Substitutions in a nanobody against a Burkholderiales copper-binding protein

An arginine, paired with a second right beside it on a strand, marked the site on this copper-binding protein from Burkholderiales. Lysines and a patch of methionines lay nearby. All structures and outcomes here came from computational predictions of the interface, not from measurement.

The target sequence was: MPTAAAAAAATEPARNSLPWAEAEVRRVDAAAGKISLKHGDIKNLDMPPMTMVFQLRDKALLGNLKAGDRVRFTADKVNGSYTVVDIQPLP

The starting nanobody was: QVQLQESGGGLVQPGGSLRLSCAASGSKGRFAEMGWYRQAPGKQRELVAAINYRRFKDYADSVKGRFTISRDNAKNTVYLQMNSLKPEDTAVYYCTAEDDRDDEDYWGQGTQVTVSS

A model of the two together, with the target as the first chain:
Amino acid sequence: MPTAAAAAAATEPARNSLPWAEAEVRRVDAAAGKISLKHGDIKNLDMPPMTMVFQLRDKALLGNLKAGDRVRFTADKVNGSYTVVDIQPLP
Amino acid sequence: QVQLQESGGGLVQPGGSLRLSCAASGSKGRFAEMGWYRQAPGKQRELVAAINYRRFKDYADSVKGRFTISRDNAKNTVYLQMNSLKPEDTAVYYCTAEDDRDDEDYWGQGTQVTVSS
Repeated sequence: MPTAAAAAAATEPARNSLPWAEAEVRRVDAAAGKISLKHGDIKNLDMPPMTMVFQLRDKALLGNLKAGDRVRFTADKVNGSYTVVDIQPLP
Repeated sequence: QVQLQESGGGLVQPGGSLRLSCAASGSKGRFAEMGWYRQAPGKQRELVAAINYRRFKDYADSVKGRFTISRDNAKNTVYLQMNSLKPEDTAVYYCTAEDDRDDEDYWGQGTQVTVSS
């Protein structure tokens, strides 16, 4: 097994990945590709907890998400719009 | 009990302007998000604009550049300034508000906006 120092250095390359945030889905607009999330801190955007509408990068990310679902997600500002890049149900 | 009271709808010619207002009362705290939906006859209800307590805004693509949403947090009131109106904007406009403590969404009774060509 690699040493803790070597393993820590090897795992740091995710610096291009966006940090995960947690949320409850408030509503889904599949036709417009938008989702309203009551979310916790979004570190890369310096956003405190709030309810906000996001554009989805890809409508397929919605899967079977519905109001009331708990999720984790990543977000970024894409072409001036706050955009969900990835989103997954929480157990 | 939360109540939403809309005003400002009416009949206007294409290219005209209207300003909708919606006052919310009965919350024990604040409204995390307020907004406007619209529904034309035979169509599905769609989001027009939303604004959260920190005034982050979102707009439907069909209204960007023509409509402006704003809110007065002290009065729990949301406004929709509608400029350059088109016949396609004809719909019943509904005010919405989310109370941040009970996670409930509240809806107004709607106000008719008619843009005659």

Numbering ran sequentially along each chain, without an antibody scheme. Each step altered the parent, the best nanobody up to that point.

The first step, D103V, replaced a CDR3 aspartate that formed a salt bridge with target Lys38, made a backbone hydrogen bond to Arg26 and sat near the like-charged Glu24. With D103V, the nanobody was predicted to grip the target far worse. It could not be placed reliably. Losing the Lys38 pairing probably outweighed any relief from repulsion.

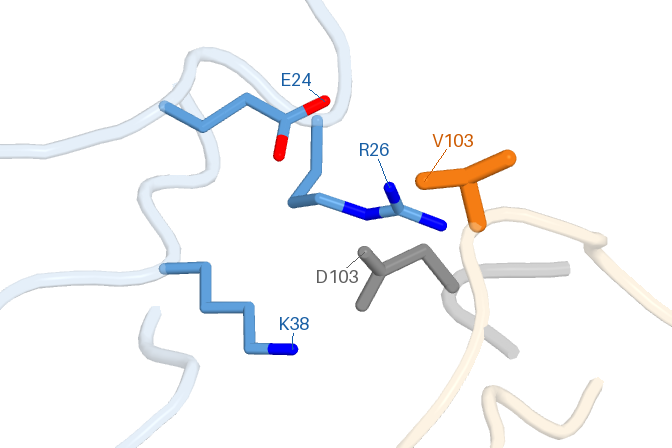
D103V laid onto the parent's pose by target Glu24, Arg26 and Lys38, with the old side chain gray, the new one orange and the target blue. Dashes in these pictures mark polar contacts in a single prediction; the description keeps to bonds found in a majority of the models.

R54Y changed a CDR2 arginine resting against target Pro48 and Met50. We expected this variant to bind more strongly than the parent. Tyrosine kept both contacts, and its ring likely suited these nonpolar neighbors better than a charged group did. R54Y was carried forward.

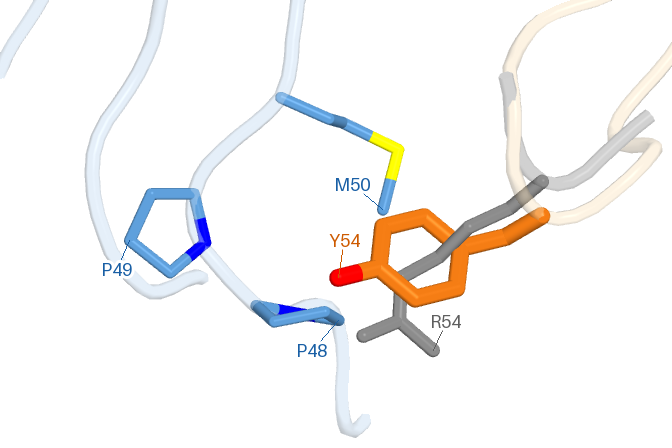
R54Y beside target Pro48, Pro49 and Met50.

D100L replaced a CDR3 aspartate that only grazed target Lys38. According to the prediction, the variant bound worse than the parent. Leucine found no lasting partner, so the substitution may have exposed a greasy side chain while giving up a loose attraction to the lysine.

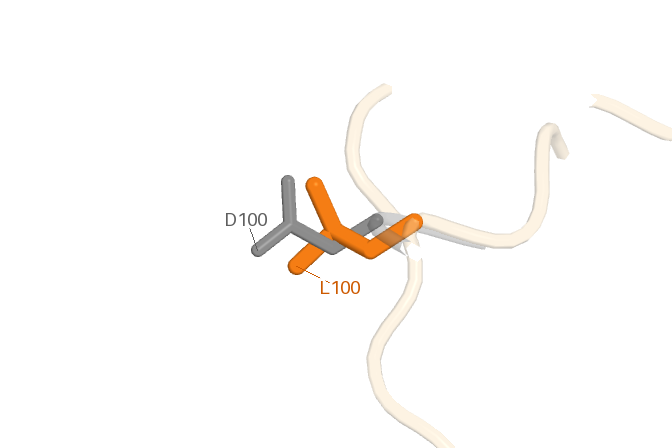
D100L, with no target residue near enough to draw.

D58F exchanged the CDR2 aspartate that formed a salt bridge with target Lys34. It weakened the modelled interaction. Phenylalanine lay against Lys34 and Val53, and binder Asp105 gained a salt bridge to Arg27, but binder Tyr59 lost its backbone hydrogen bond to Lys34. The ring apparently could not make up for the polar contacts lost at the lysine.

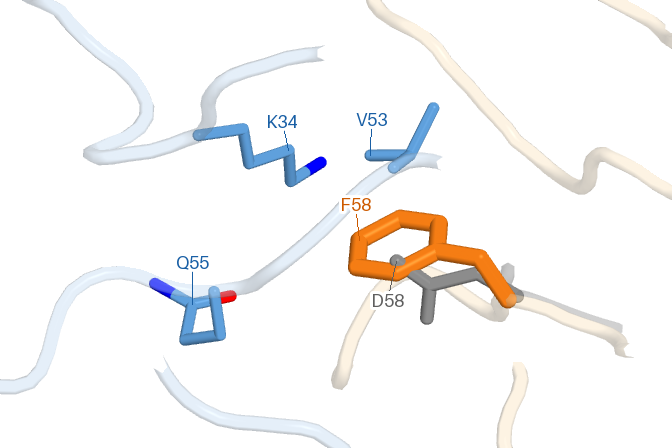
D58F with target Lys34, Val53 and Gln55.

E33D/F56L shortened the CDR1 glutamate paired with target Arg27 and replaced the CDR2 phenylalanine nestled among Met47, Met50, Met52 and Tyr82. The result was a far worse predicted binder, with no dependable pose. Shorter reach or poorer filling of the methionine patch could have been responsible, but the two were not separated.

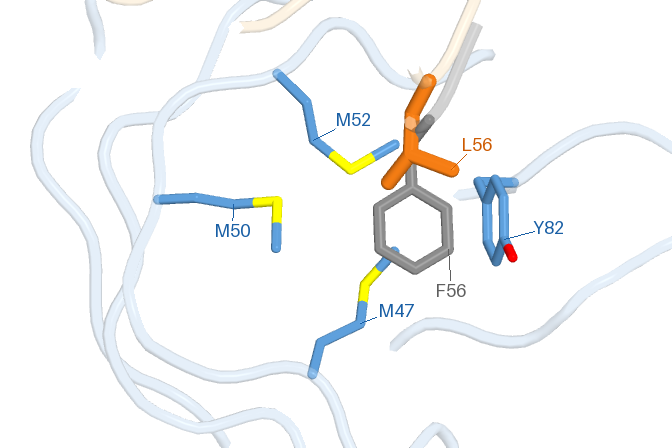
The F56L substitution among target Met47, Met50, Met52 and Tyr82.

E33T/D100E removed the same Arg27 partner and lengthened the aspartate that brushed target Lys38. With this pair, the modelled grip was much poorer. No trustworthy complex emerged. Threonine could not supply a salt bridge, though Glu100 may also have contributed.

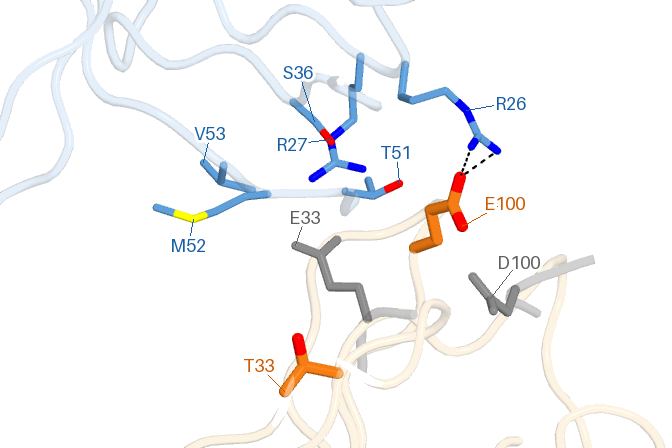
E33T/D100E with target Arg26, Arg27, Ser36, Thr51, Met52 and Val53.

E33G, on its own, took away the side chain that reached target Arg27. We expected binding far weaker than the parent's. The placement was again uncertain, suggesting that this parent needed a substantial side chain at position 33, although glycine might also have loosened the loop.

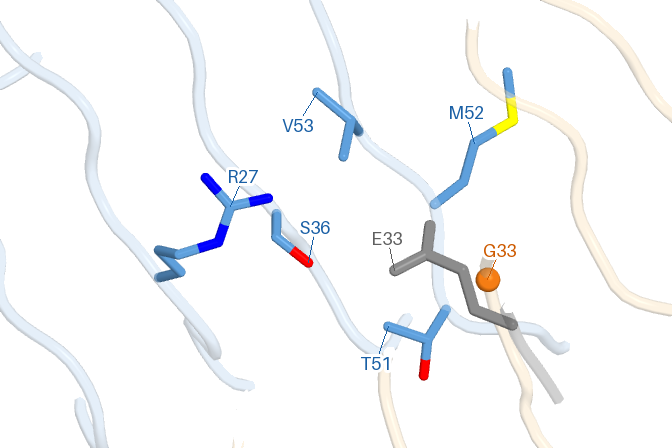
E33G near target Arg27, Ser36, Thr51, Met52 and Val53.

D58I put a branched hydrocarbon in place of the aspartate paired with target Lys34. The prediction had it binding far worse, without a credible pose. Like phenylalanine, isoleucine offered the lysine no polar group, which was a plausible cause.

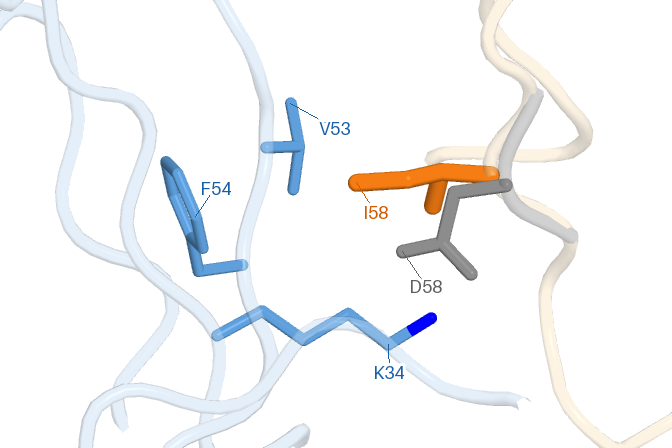
D58I laid onto the parent's pose by target Lys34, Val53 and Phe54.

E104R reversed the charge of a CDR3 glutamate that scarcely reached target Arg26. It greatly strengthened the predicted interaction. Arg104 itself made no steady contact, but binder Leu47 now leaned on target Arg27 and Asp58 gained a salt bridge to it, while Asp103 lost its backbone bond to Arg26. The benefit seemed indirect, perhaps from easing repulsion within a very acidic loop. E104R was kept.

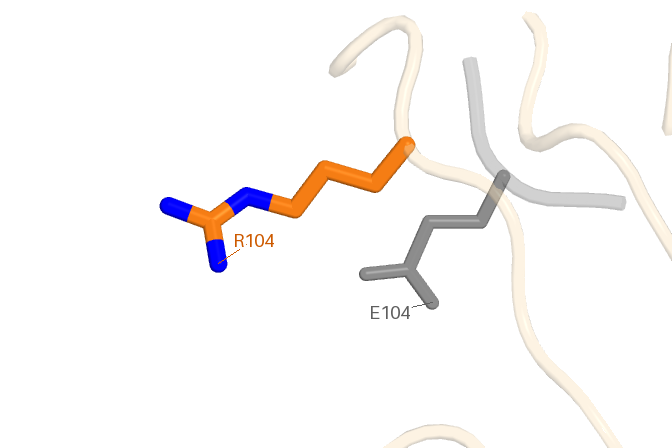
E104R, with no target residue within drawing range.

D58N neutralized an aspartate that now paired with both target Arg27 and Lys34 and touched Val53. This gave a much worse binder in the model. Asparagine hydrogen-bonded to Lys34 and still met Val53, but both salt bridges were gone. Binder Leu47 left Arg27, Glu98 lost its hydrogen bond to Thr51 and Asp103 left Lys38. New contacts from Asp103 to Arg26 and Asp105 to Arg27 apparently did not compensate in this setting.

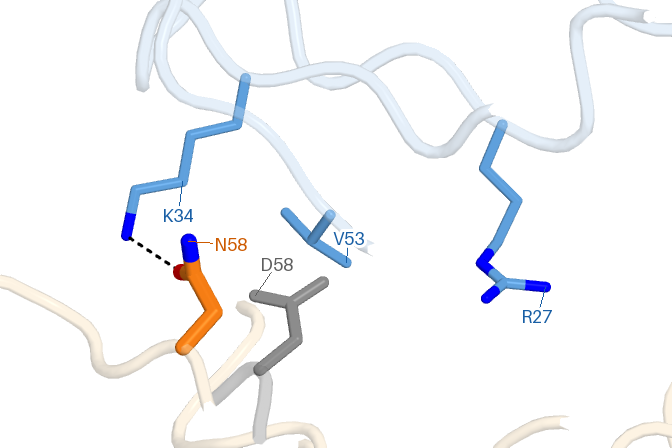
D58N with target Arg27, Lys34 and Val53.

D58N/E98D repeated that substitution and shortened the CDR3 glutamate that formed a salt bridge with target Arg26 and a hydrogen bond with Thr51. With both, the nanobody was predicted to hold the target better than the parent did. The pose shifted. Asp98 kept only the Arg26 bridge, and Asn58 bonded to Lys34 beside Val53. Binder Glu33 left Arg27 to touch Met52 and hydrogen-bond with Ser36 and the Val53 backbone, while the Leu47 contact with Arg27 and the Asp103 contact with Lys38 disappeared.

Only E98D distinguished this variant from the preceding one, so the shorter acid probably allowed a seating that suited Asn58. The pair became part of the parent.

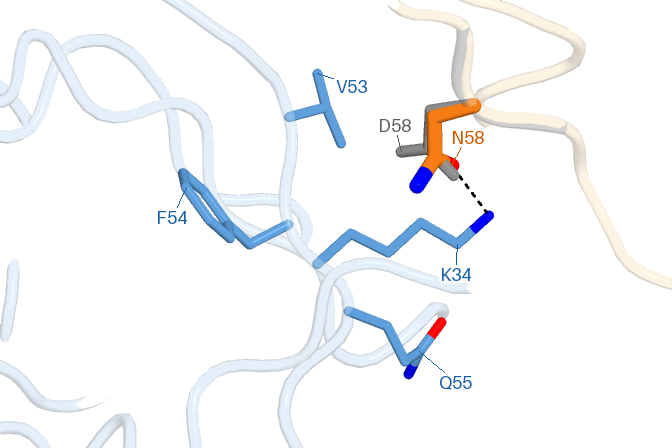
The D58N substitution by target Lys34, Val53, Phe54 and Gln55, with the old binder laid onto the new pose.

F56Y/N58H added a hydroxyl to the ring in the target's methionine patch and replaced the asparagine bonded to Lys34. We expected weaker binding than the parent's. Both new residues retained the old contacts, and His58 also reached Gln55. However, binder Asn52 lost touch with target Met52, and Tyr59 lost its backbone bond to Lys34. Extra bulk may have nudged CDR2 out of place, though neither substitution could be singled out.

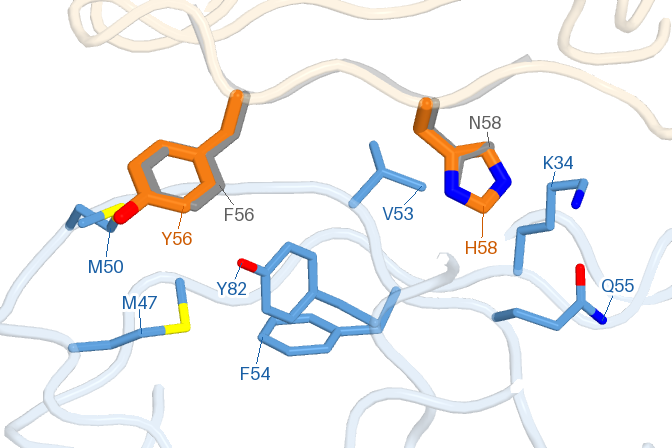
F56Y/N58H with target Lys34, Met47, Met50, Val53, Phe54, Gln55 and Tyr82.

E33L replaced the glutamate that now lay against target Met52 and bonded to Ser36 and the Val53 backbone. By the prediction, it bound better than the parent. Leucine settled against Thr51 and Val53, and the binder's framework Tyr37 gained hydrogen bonds to Arg27 and Asp29. The earlier substitutions here had been made while Glu33 paired with Arg27. With that pairing gone, a sizable nonpolar side chain probably fitted better than an unpaired charge. E33L was carried forward.

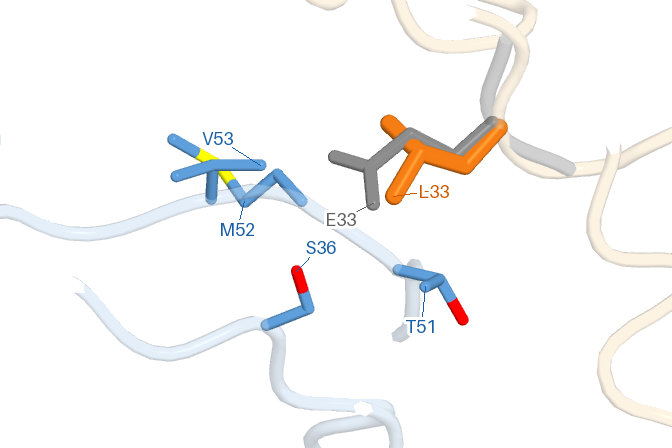
E33L beside target Ser36, Thr51, Met52 and Val53.

N58D restored the acid where asparagine bonded to target Lys34 and touched Val53. It left the computed interaction about the same. Aspartate kept the packing and formed a salt bridge with Lys34, so either small polar residue seemed adequate in this pose. The parent retained Asn58.

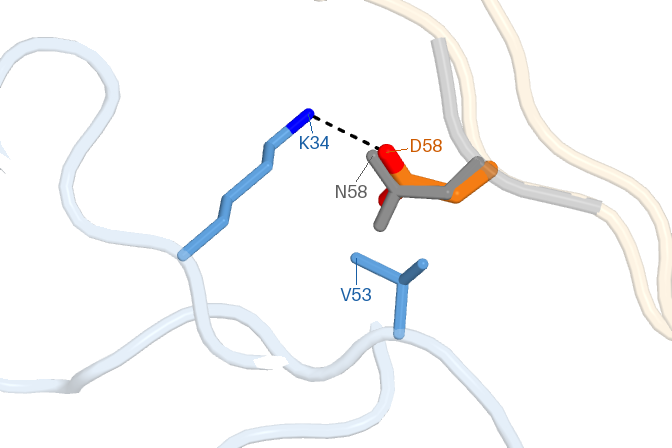
N58D with target Lys34 and Val53.

D103W/D105Q replaced two CDR3 aspartates, the first near target Glu24 and the second paired with Arg27. The outcome was a far worse predicted binder whose position could not be settled. The lost salt bridge, the bulky tryptophan or the reduced negative charge could each have mattered.

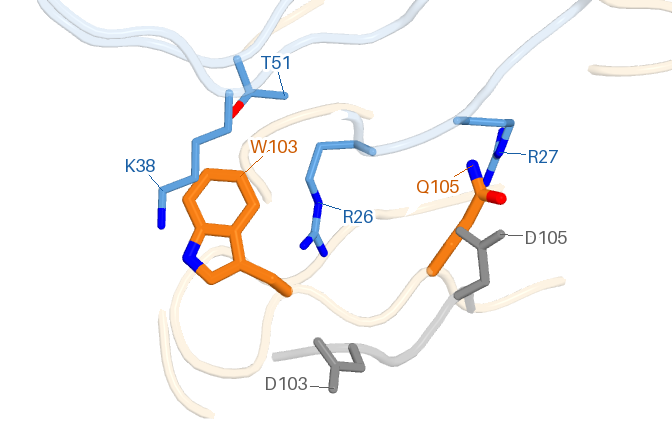
D103W/D105Q laid onto the parent's pose by target Arg26, Arg27, Lys38 and Thr51.

N52Y enlarged a CDR2 asparagine that hydrogen-bonded to the backbone of target Thr51. With N52Y, the modelled hold was far weaker, and no convincing pose remained. The ring probably broke that bond and crowded a close-fitting spot.

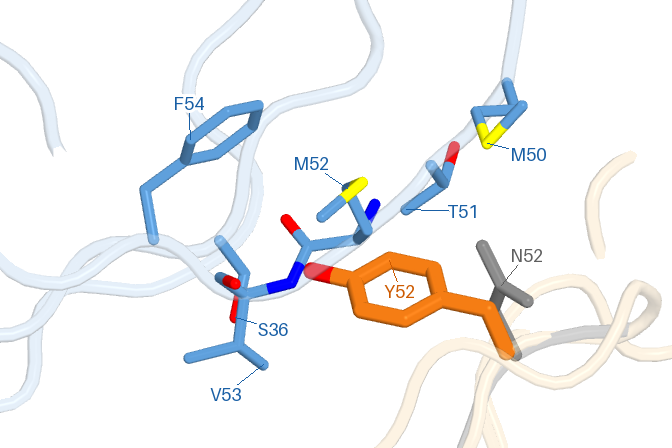
N52Y laid onto the parent's pose by target Ser36, Met50, Thr51, Met52, Val53 and Phe54.

The best design carried E33L/R54Y/D58N/E98D/E104R. It had a confidently modelled interface and was predicted to bind far better than the starting nanobody.

Its sequence was: QVQLQESGGGLVQPGGSLRLSCAASGSKGRFALMGWYRQAPGKQRELVAAINYYRFKNYADSVKGRFTISRDNAKNTVYLQMNSLKPEDTAVYYCTADDDRDDRDYWGQGTQVTVSS

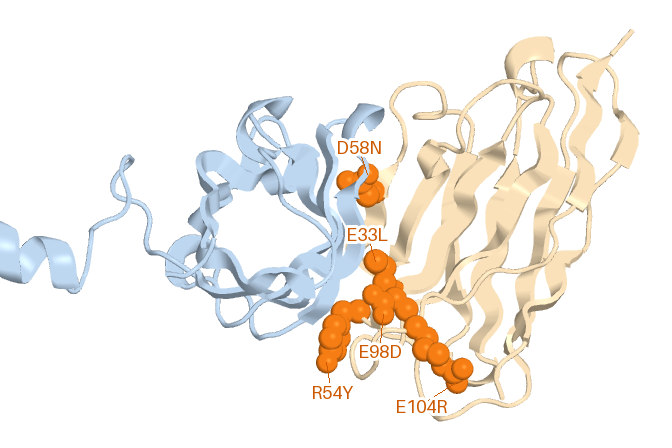
The whole final complex, with the target pale blue, the binder pale orange and the side chains that differ from the start as orange spheres.

For this target, the predictions favored nonpolar side chains over the hydrophobic patch and polar ones facing the basic residues. Binder Phe56 filled the space among Met47, Met50, Met52 and Tyr82, with Tyr54 beside Met50. Leu33 suited Thr51 and Val53, though it was tried only after the pose had shifted. Binder Asp98 and Asp105 paired with Arg26 and Arg27, Tyr37 bonded to Arg27 and Asp29, and Asp100 came to contact Lys38 and Thr51. Small polar residues were preferred at binder position 52, against the Thr51 backbone, and at 58, against Lys34, where asparagine served only alongside Asp98. At 104, off the contact surface, arginine was favored over glutamate.

The predictions argued against hydrophobic replacements for the binder's aspartates at 58, 100 and 103, against a large ring at 52 and against glycine at 33. They also showed that a position's preference could change with the pose, so a substitution was best judged together with the rest of the interface.